# Mutating a nanobody against a bacterial aspartyl protease family protein

The nanobody covered a mixed surface on its target, a bacterial aspartyl protease family protein: a short helix near the N-terminus, a proline-rich loop, and neighboring strands bearing polar and hydrophobic side chains. All structures and outcomes described here were computed, with no experimental test.

Target sequence: MSVTIEQNAGKALVAQGKAVPPPQVGFALIDTGASNSCIDEQAAQKLGLPVIDQGFMLSATHEKVACNIYPVLITTPIMNFNVPRAMGASLAAHGLVAIVGRDVLQRCNFFYNGLTGEFTLSV

Starting nanobody: QVQLVETGGGLVQAGGSLRLSCAASGSIFDIANVGWFRQAPGKEREFVATIYPRYGITYYADSVKGRFTISRDNGKNMVYLQMHSLKPEDTAIYYCAAREYGSGRYEEGYDYWGQGTQVTVSS

A model of the two together, with the target as the first chain:
């Protein structure tokens, strides 16, 4: 799924006469197994997103890996989602800018047709 | 406040072309992106295309890729939807919508909508 991630507080930057960093375009994986969405760490840095907290992700070996938490706006073709606590991860090596988890999906109607491989997001 | 007015709709034969215009007036400096949506009778409103005017970043629905082009006028507060190779299934009321930059608050969707312009494609 093609998405954009962008500064979620761009209105304040405009009001201060500051440049709003360009939205970062890429692909997102929809992951119903993920409680929280992730964004690419390098894209978060290009957007100038503040680190608001640190969290943990579990590796495949159950090892906790520390990650930065970013507030971000994820834009899909249909809607814009404010994600106040997105987890920073190294996604670019996987060809991704984001992983969309249940924090976003819980605000959508998500339909997956396993017979065709097609899915639909709606609100 | 931003006001949006669509123009350029009308009747066209299949295979024909139209250019829709979305004129924006009011406090436009806070606008992050402008989208086109359409709604056919008895159907839900669907996304057509969007542009981030400051960066020239665009997205299209799969159903219109290669046939429609969204663009902006550098000298005017105008966004265009150039439609080519029109099909009867493109018949709908077309709406432009504008989204402000985020405030960091929990807000989603588009903030301003035009009244719509009818496009009718005859066979």
């Amino acid at each position: 799924m093609s998405v954009t991630i962008e500064q979620n507080a761009g209105k304040a930057l405009v009001a201060q006469g500051k440049a709003v960093p360009p939205p970062q375009v890429g692909f997102a994986l929809i992951d119903t197994g993920a409680s929280n969405s992730c964004i690419d760490e390098q894209a978060a840095q290009k957007l100038g997103l503040p680190v608001i907290d640190q969290g943990f992700m579990l590796s495949a070996t159950h090892e906790k890996v520390a990650c930065n938490i970013y507030p971000v706006l994820i834009t899909t073709p249909i809607m814009n989602f404010n994600v106040p606590r997105a987890m920073g991860a190294s996604l670019a090596a996987h060809g991704l800018v984001a992983i969309v988890g249940r924090d976003v999906l819980q605000r959508c109607n998500f339909f997956y047709n396993g017979l065709t491989g097609e899915f639909t997001l709606s609100v | 406040q931003v006001q949006l007015v669509e123009t350029g709709g009308g009747l066209v034969q299949a295979g024909g072309s139209l250019r829709l215009s979305c004129a924006a007036s009011g406090s436009i400096f806070d606008i992050a992106n402008v989208g086109w949506f359409r709604q056919a009778p008895g159907k839900e409103r669907e996304f057509v295309a969007t542009i981030y005017p400051r960066y020239g970043i665009t997205y299209y629905a799969d159903s219109v890729k290669g046939r429609f082009t969204i663009s902006r006028d550098n000298g005017k507060n105008m966004v265009y939807l150039q439609m080519h190779s029109l099909k009867p299934e493109d018949t709908a009321i077309y709406y432009c919508a504008a989204r402000e930059y985020g405030s960091g608050r929990y807000e989603e969707g588009y903030d301003y909508w035009g009244q719509g312009t009818q496009v009718t494609v005859s066979s």

Residues were numbered sequentially along each chain, without an antibody numbering scheme. At the start, the binder's CDR2 loop lay across the target's prolines and strands, while CDR3 met the helix and formed salt bridges to the target's Glu6 and Lys11. Every mutation was in the binder, and each mutant was made from and compared with the baseline, the best design up to that point.

## Arg99→Lys/Tyr101→Arg/Ser103→Gly/Tyr106→Phe

These four CDR3 mutations sent computed binding sharply down, and no reliable complex emerged. The binder's Arg99 had paired with target Glu6, and its Tyr101 had rested against target Gly10, Lys11, Val14 and Val20. Arginine plausibly suited that largely nonpolar patch poorly, especially beside a lysine, although its effect was not isolated.

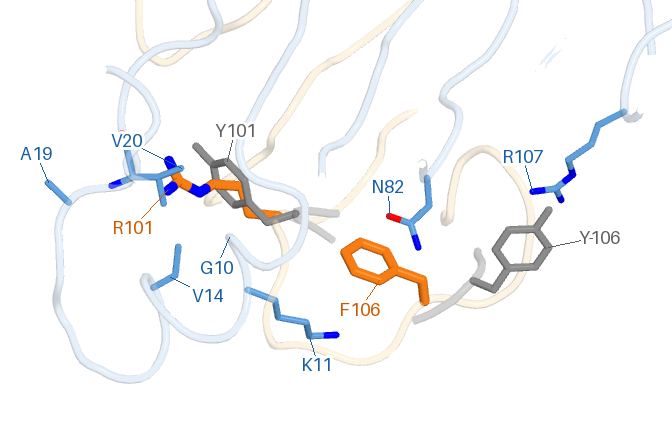
Tyr101→Arg and Tyr106→Phe on the baseline pose near target Lys11, Val14, Val20 and Arg107, with old side chains gray, new ones orange and target residues blue. Throughout, dashed lines are the polar contacts of just the one model drawn; only those that persist from model to model count as bonds in the text.

## Tyr59→His/Ser103→Asp

The Tyr59→His/Ser103→Asp mutant scored far below the baseline and could not be placed with confidence. In CDR2, Tyr59 had covered target Thr4 and Val25, which the smaller, more polar histidine may have done less well. Aspartate also added a charge where Ser103 had grazed target Asn8 and Lys11.

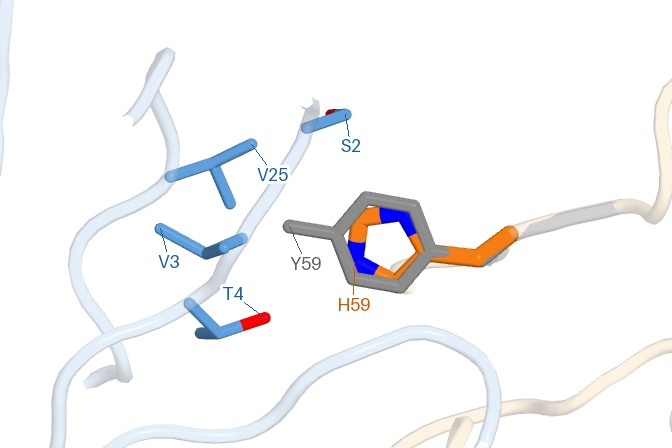
Tyr59→His on the baseline pose, near target Thr4 and Val25.

## Tyr52→Trp/Arg99→Phe/Tyr106→Lys/Tyr110→Phe

Together, these mutations underperformed badly in silico, leaving the binding mode uncertain. The binder's Tyr52 had contacted target Glu6 and Pro23 and hydrogen-bonded to Thr75, a space that tryptophan may have overfilled. Phenylalanine at binder position 99 could not keep the salt bridge to Glu6. Positions 106 and 110 had made little or no contact.

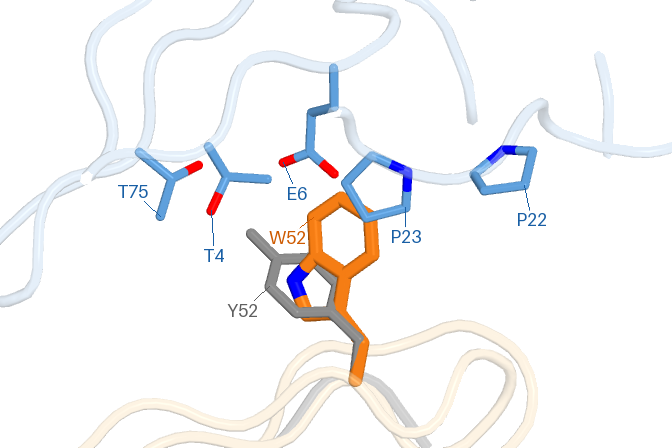
Tyr52→Trp on the baseline pose, near target Glu6, Pro23 and Thr75.

## Tyr106→Phe

Alone, Tyr106→Phe left computed binding about level and was not kept. The CDR3 tyrosine had only brushed target Asn82, whereas phenylalanine lay against target Phe81 and Arg107. The hydroxyl seemed dispensable, but the new contacts brought no clear advantage.

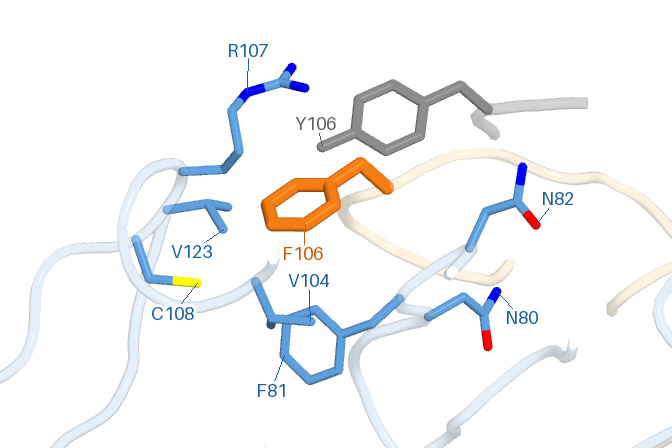
Tyr106→Phe near target Phe81, Asn82 and Arg107, with the old binder overlaid on the new pose.

## Tyr101→Ser/Ser103→Asp

With Tyr101→Ser/Ser103→Asp, computed binding fell steeply and no dependable pose remained. Serine was probably too small to replace the binder's ring across the target helix and Val20. However, Ser103→Asp had also appeared in an earlier poor mutant and could have contributed.

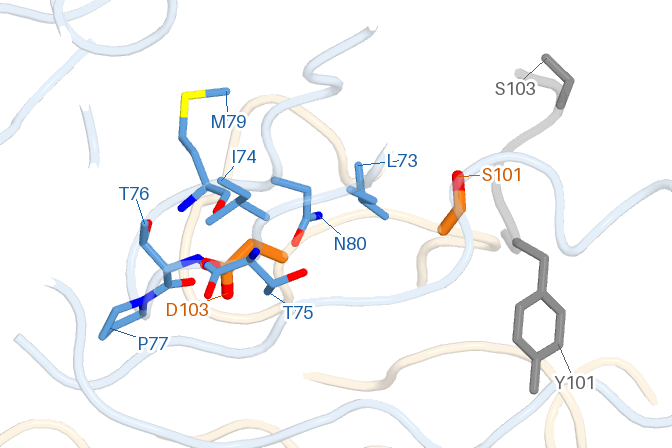
Tyr101→Ser/Ser103→Asp on the baseline pose, with target Leu73, Thr75, Pro77 and Asn80.

## Asp30→Trp/Glu100→Gln/Tyr106→Asn/Glu108→Ser

This combination scored far below the baseline, without a credible complex. Neutral glutamine could not reproduce the salt bridge from the binder's Glu100 to target Lys11. The other three positions had touched the target only lightly, but their share of the decline could not be separated.

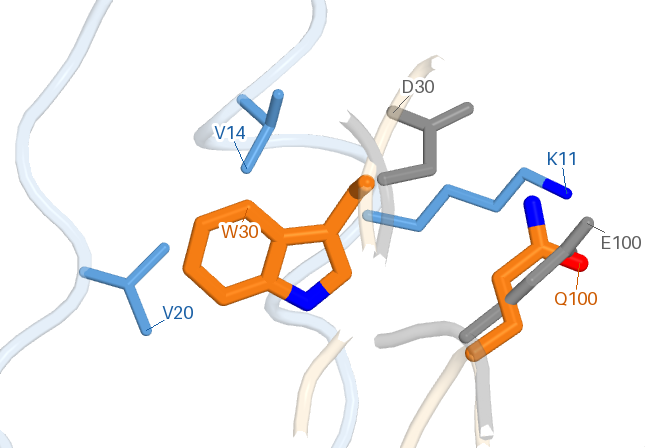
Asp30→Trp and Glu100→Gln on the baseline pose, near target Lys11, Val14 and Val20.

## Tyr106→Ala

Computed binding went down heavily with Tyr106→Ala alone, and the pose became uncertain. The tyrosine's faint contact with target Asn82 did not explain this. Since phenylalanine had been tolerated, the ring may have helped hold CDR3 in shape.

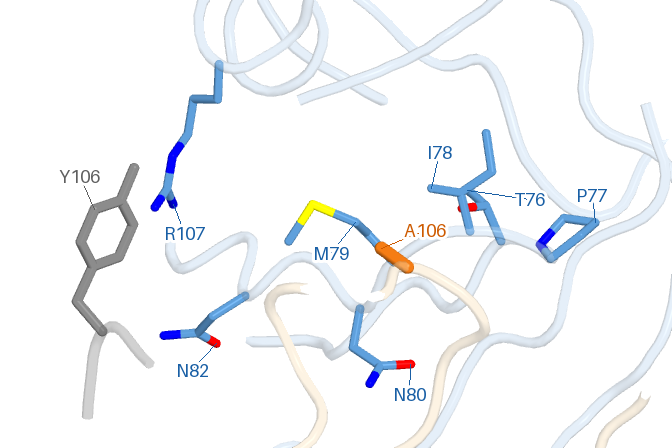
Tyr106→Ala on the baseline pose, with target Met79, Asn80, Asn82 and Arg107.

## Asp30→Glu/Tyr55→Ser

Asp30→Glu/Tyr55→Ser greatly underperformed the baseline in silico and yielded no trustworthy pose. The binder's Tyr55 had lain against target Pro22 and Pro23 while hydrogen-bonding to the Val20 backbone. Aromatic rings stack well on proline, and serine retained a hydroxyl but neither the ring nor its reach. That loss seemed a likelier cause than the conservative change at position 30.

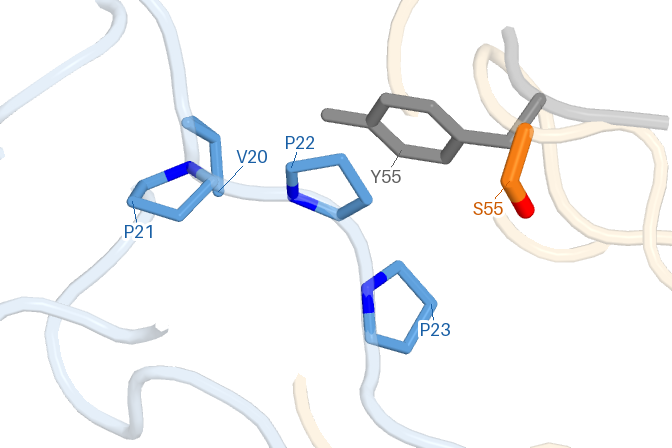
Tyr55→Ser on the baseline pose, beside target Val20 to Pro23.

## Gly102→Thr/Gly104→Ser/Gly109→Phe/Tyr110→Thr

The mutant carrying these four CDR3 changes scored far below the baseline, with its placement unresolved. The binder's Gly102 had formed backbone hydrogen bonds with target Gly10 and Lys11, and its Gly104 with target Asn8. Glycine permits tight turns and close approach, so replacing three at once may have distorted the loop.

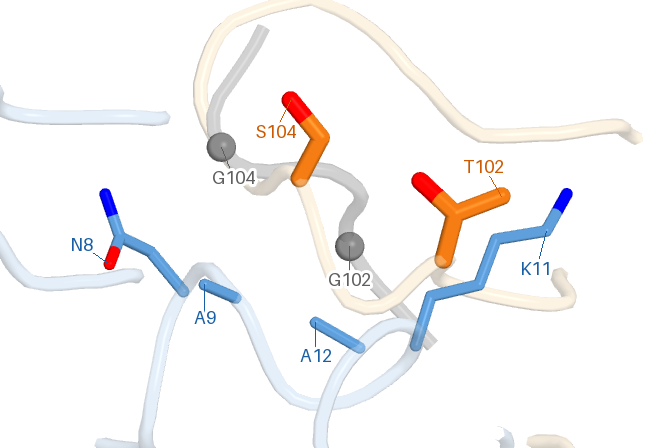
Gly102→Thr and Gly104→Ser on the baseline pose, near target Asn8, Ala9, Lys11 and Ala12.

## Asp30→Tyr

Asp30→Tyr raised computed binding and became the new baseline. The CDR1 aspartate had scarcely reached target Val14, whereas tyrosine lay along target Lys11, Val14 and Ala15. A ring probably suited the helix's small hydrophobic residues and lysine stem better than a short carboxylate did. Elsewhere, the binder's Tyr52 stopped packing against target Glu6, although a hydrogen bond linked them.

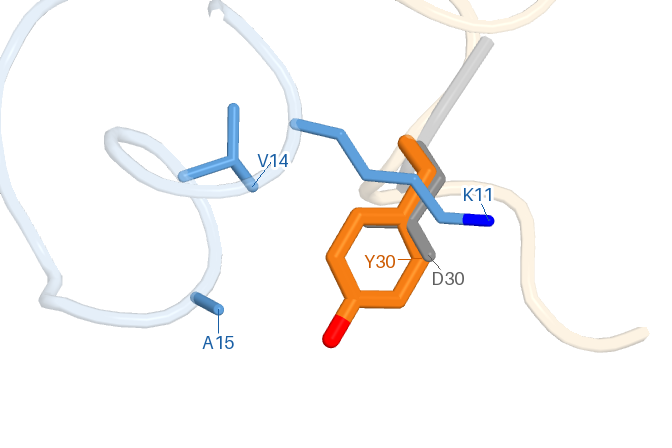
Asp30→Tyr beside target Lys11, Val14 and Ala15.

## Tyr52→Leu/Tyr106→His

Against the updated baseline, Tyr52→Leu/Tyr106→His underperformed severely in silico, and no convincing pose was found. The binder's Tyr52 had bonded to target Glu6 and covered Pro23, and its Tyr106 had by then settled against target Arg107. Losing a flat ring at 52, or gaining a smaller, more polar one at 106, could have been responsible.

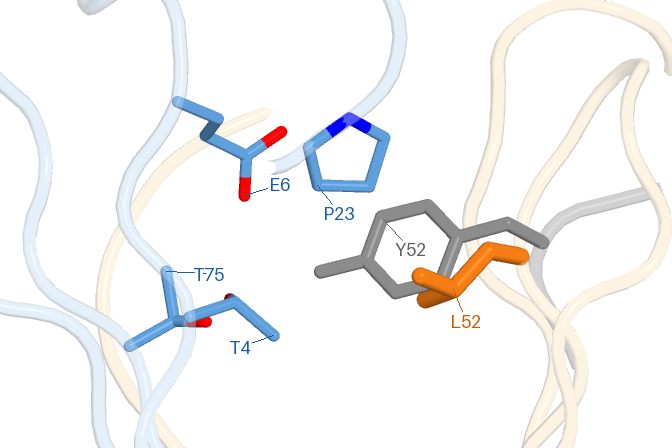
Tyr52→Leu on the baseline pose, near target Thr4, Glu6, Pro23 and Thr75.

## Tyr30→Phe/Tyr55→Arg

Computed binding dropped a long way for Tyr30→Phe/Tyr55→Arg, whose orientation was uncertain. Phenylalanine preserved the ring facing the target helix. Arginine, however, replaced a tyrosine that had spanned target Pro21 to Pro23 and bonded to the Val20 backbone. As with serine, losing that ring was a plausible but unproven cause.

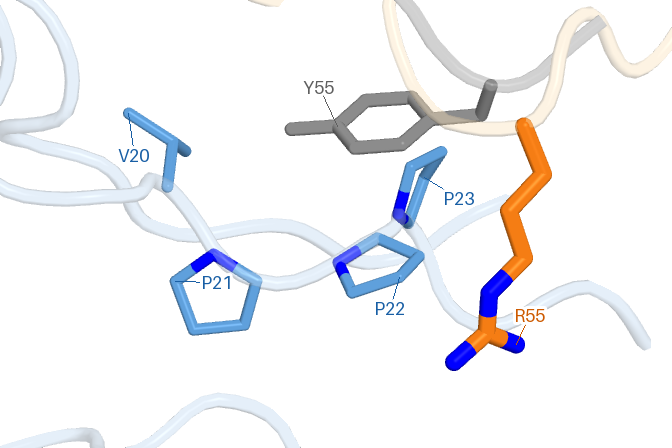
Tyr55→Arg on the baseline pose, beside target Val20 to Pro23.

## Arg105→Phe/Tyr106→Ser

This CDR3 pair scored far below the baseline and gave no reliable model of the complex. The binder's Arg105 had only skimmed target Asn82, while its Tyr106 had leaned on target Arg107. The result echoed the alanine mutant, consistent with position 106 needing a ring.

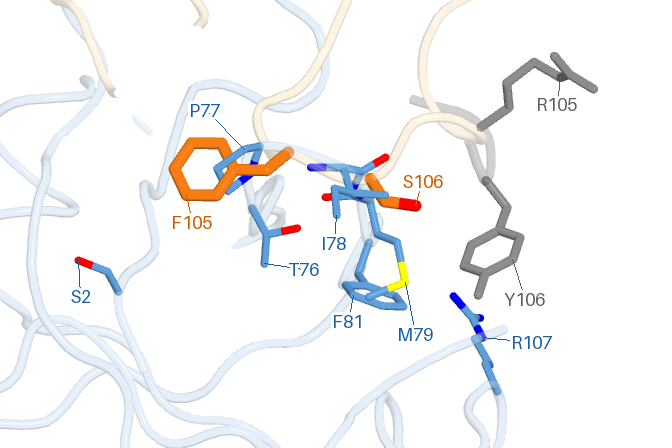
Arg105→Phe/Tyr106→Ser on the baseline pose, with target Pro77, Met79, Phe81 and Arg107.

## Phe29→Ser/Glu107→Gln

Phe29→Ser/Glu107→Gln outperformed the baseline in silico, and both mutations were carried forward. In CDR1, serine gave up most of the phenylalanine's contact with target Val14. In CDR3, glutamine sat against target Asn80, which glutamate had merely grazed, and the binder's Tyr59 gained contact with target Pro77. A neutral amide may have been easier to bury than a carboxylate, although neither mutation was tested alone.

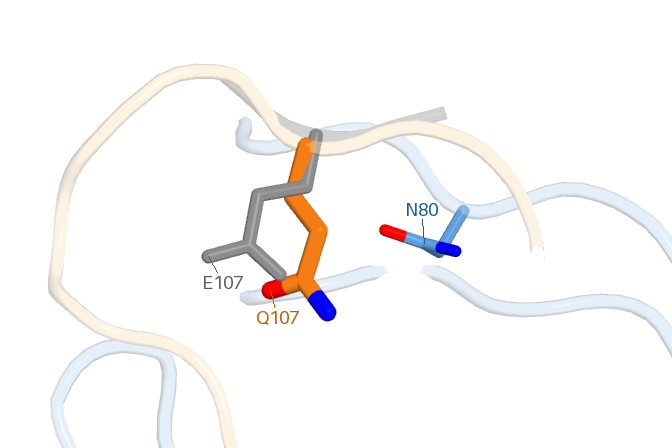
Glu107→Gln beside target Asn80.

## Val34→Met/Tyr52→Phe/Tyr59→Phe/Ser103→Gly

Computed binding went up with these four mutations, which together formed the next baseline. The binder's Phe52 packed against target Thr4, Glu6 and Pro23, forgoing the tyrosine's hydrogen bonds to target Thr4, Glu6 and Thr75. Its Phe59 kept target Pro77 and exchanged Thr4 for Val25. Met34, like the valine before it, had no steady target contact.

CDR3 also appeared to shift. Position 103 lost its backbone bond to target Asn8, and Gly102 lost those to target Gly10 and Lys11. Meanwhile, the binder's Gln107 gained bonds to the backbones of target Asn80 and Arg107 and contact with Phe81. In CDR1, Tyr30 let go of target Ala15. Nonpolar packing and the resettled loop may have outweighed the losses, but no single mutation could be credited.

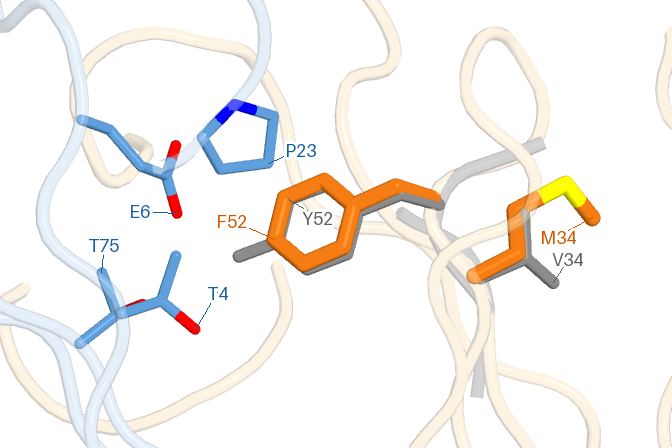
Tyr52→Phe and Val34→Met, with target Thr4, Glu6, Pro23 and Thr75.

## Tyr30→Met/Phe59→Tyr

The Tyr30→Met/Phe59→Tyr mutant scored far below the baseline, although it still had a defined pose. Methionine kept contact with target Val14 but lost Lys11, while the restored tyrosine traded target Pro77 for Thr4. Reduced coverage of the helix, the proline or both may have accounted for the fall.

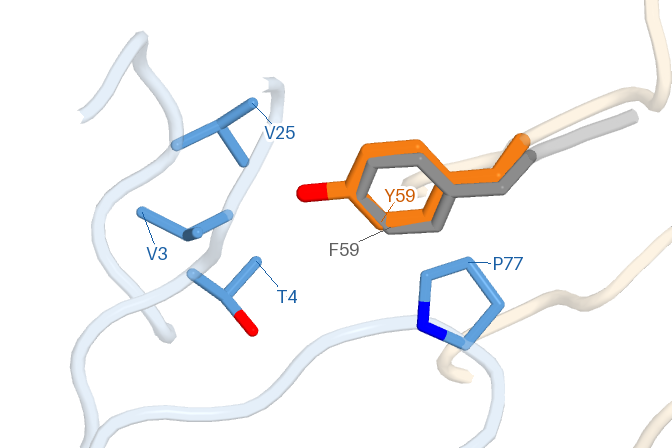
Phe59→Tyr near target Thr4, Val25 and Pro77.

## Tyr106→Trp

Tyr106→Trp underperformed in silico, clearly but less severely than alanine had against its own baseline. Both the old and new rings made only glancing contact with target Asn80, so the contacts offered no explanation. The larger indole may have fitted CDR3 less comfortably.

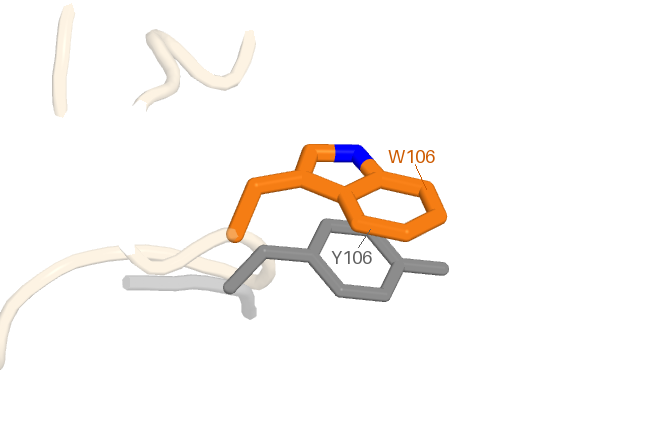
Tyr106→Trp, with no target residue near enough to be drawn.

## Arg99→Ile

Arg99→Ile drove computed binding far down and left no confident binding mode. The binder's arginine had formed a salt bridge with target Glu6 and a hydrogen bond with target Asn80, neither of which isoleucine could supply. This single mutation suggested that the long, charged side chain anchored CDR3 between two parts of the target.

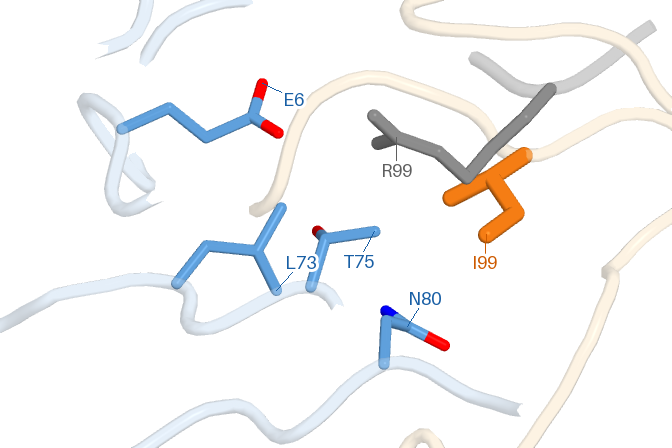
Arg99→Ile near target Glu6, Leu73, Thr75 and Asn80.

## The resulting design and the target's preferences

The best design carried Phe29→Ser/Asp30→Tyr/Val34→Met/Tyr52→Phe/Tyr59→Phe/Ser103→Gly/Glu107→Gln. It scored far above the starting nanobody, with a confidently predicted interface.

Final nanobody: QVQLVETGGGLVQAGGSLRLSCAASGSISYIANMGWFRQAPGKEREFVATIFPRYGITFYADSVKGRFTISRDNGKNMVYLQMHSLKPEDTAIYYCAAREYGGGRYQEGYDYWGQGTQVTVSS

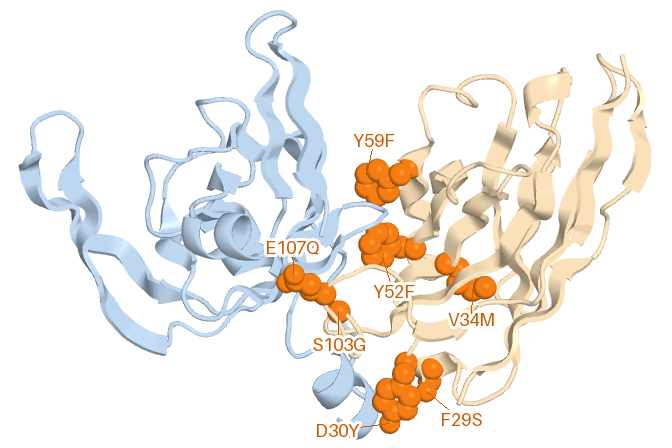
The final complex, with the target pale blue, the binder pale orange and side chains that differ from the start as orange spheres.

The predictions favored aromatic cover for the target's nonpolar surface. The binder's Tyr30 and Tyr101 lay on the helix at target Lys11 and Val14. Its Phe52, Tyr55 and Ile57 surrounded target Pro23, while Phe59, Tyr110 and the framework residues Phe37 and Phe47 covered target Pro77 and Ile78 between them.

The favored polar contacts were the binder's Arg99 with target Glu6 and Asn80, its Glu100 with target Lys11, and its neutral Gln107 with target Asn80 and Arg107. Binder position 106 did best with tyrosine or phenylalanine, despite its sparse contacts.

Single mutations argued against isoleucine at 99 and against alanine or tryptophan at 106. Evidence from combined mutations, which was less certain, argued against removing the rings at 30, 52, 55 and 101, neutralizing Glu100, placing aspartate at 103, or replacing several CDR3 glycines at once.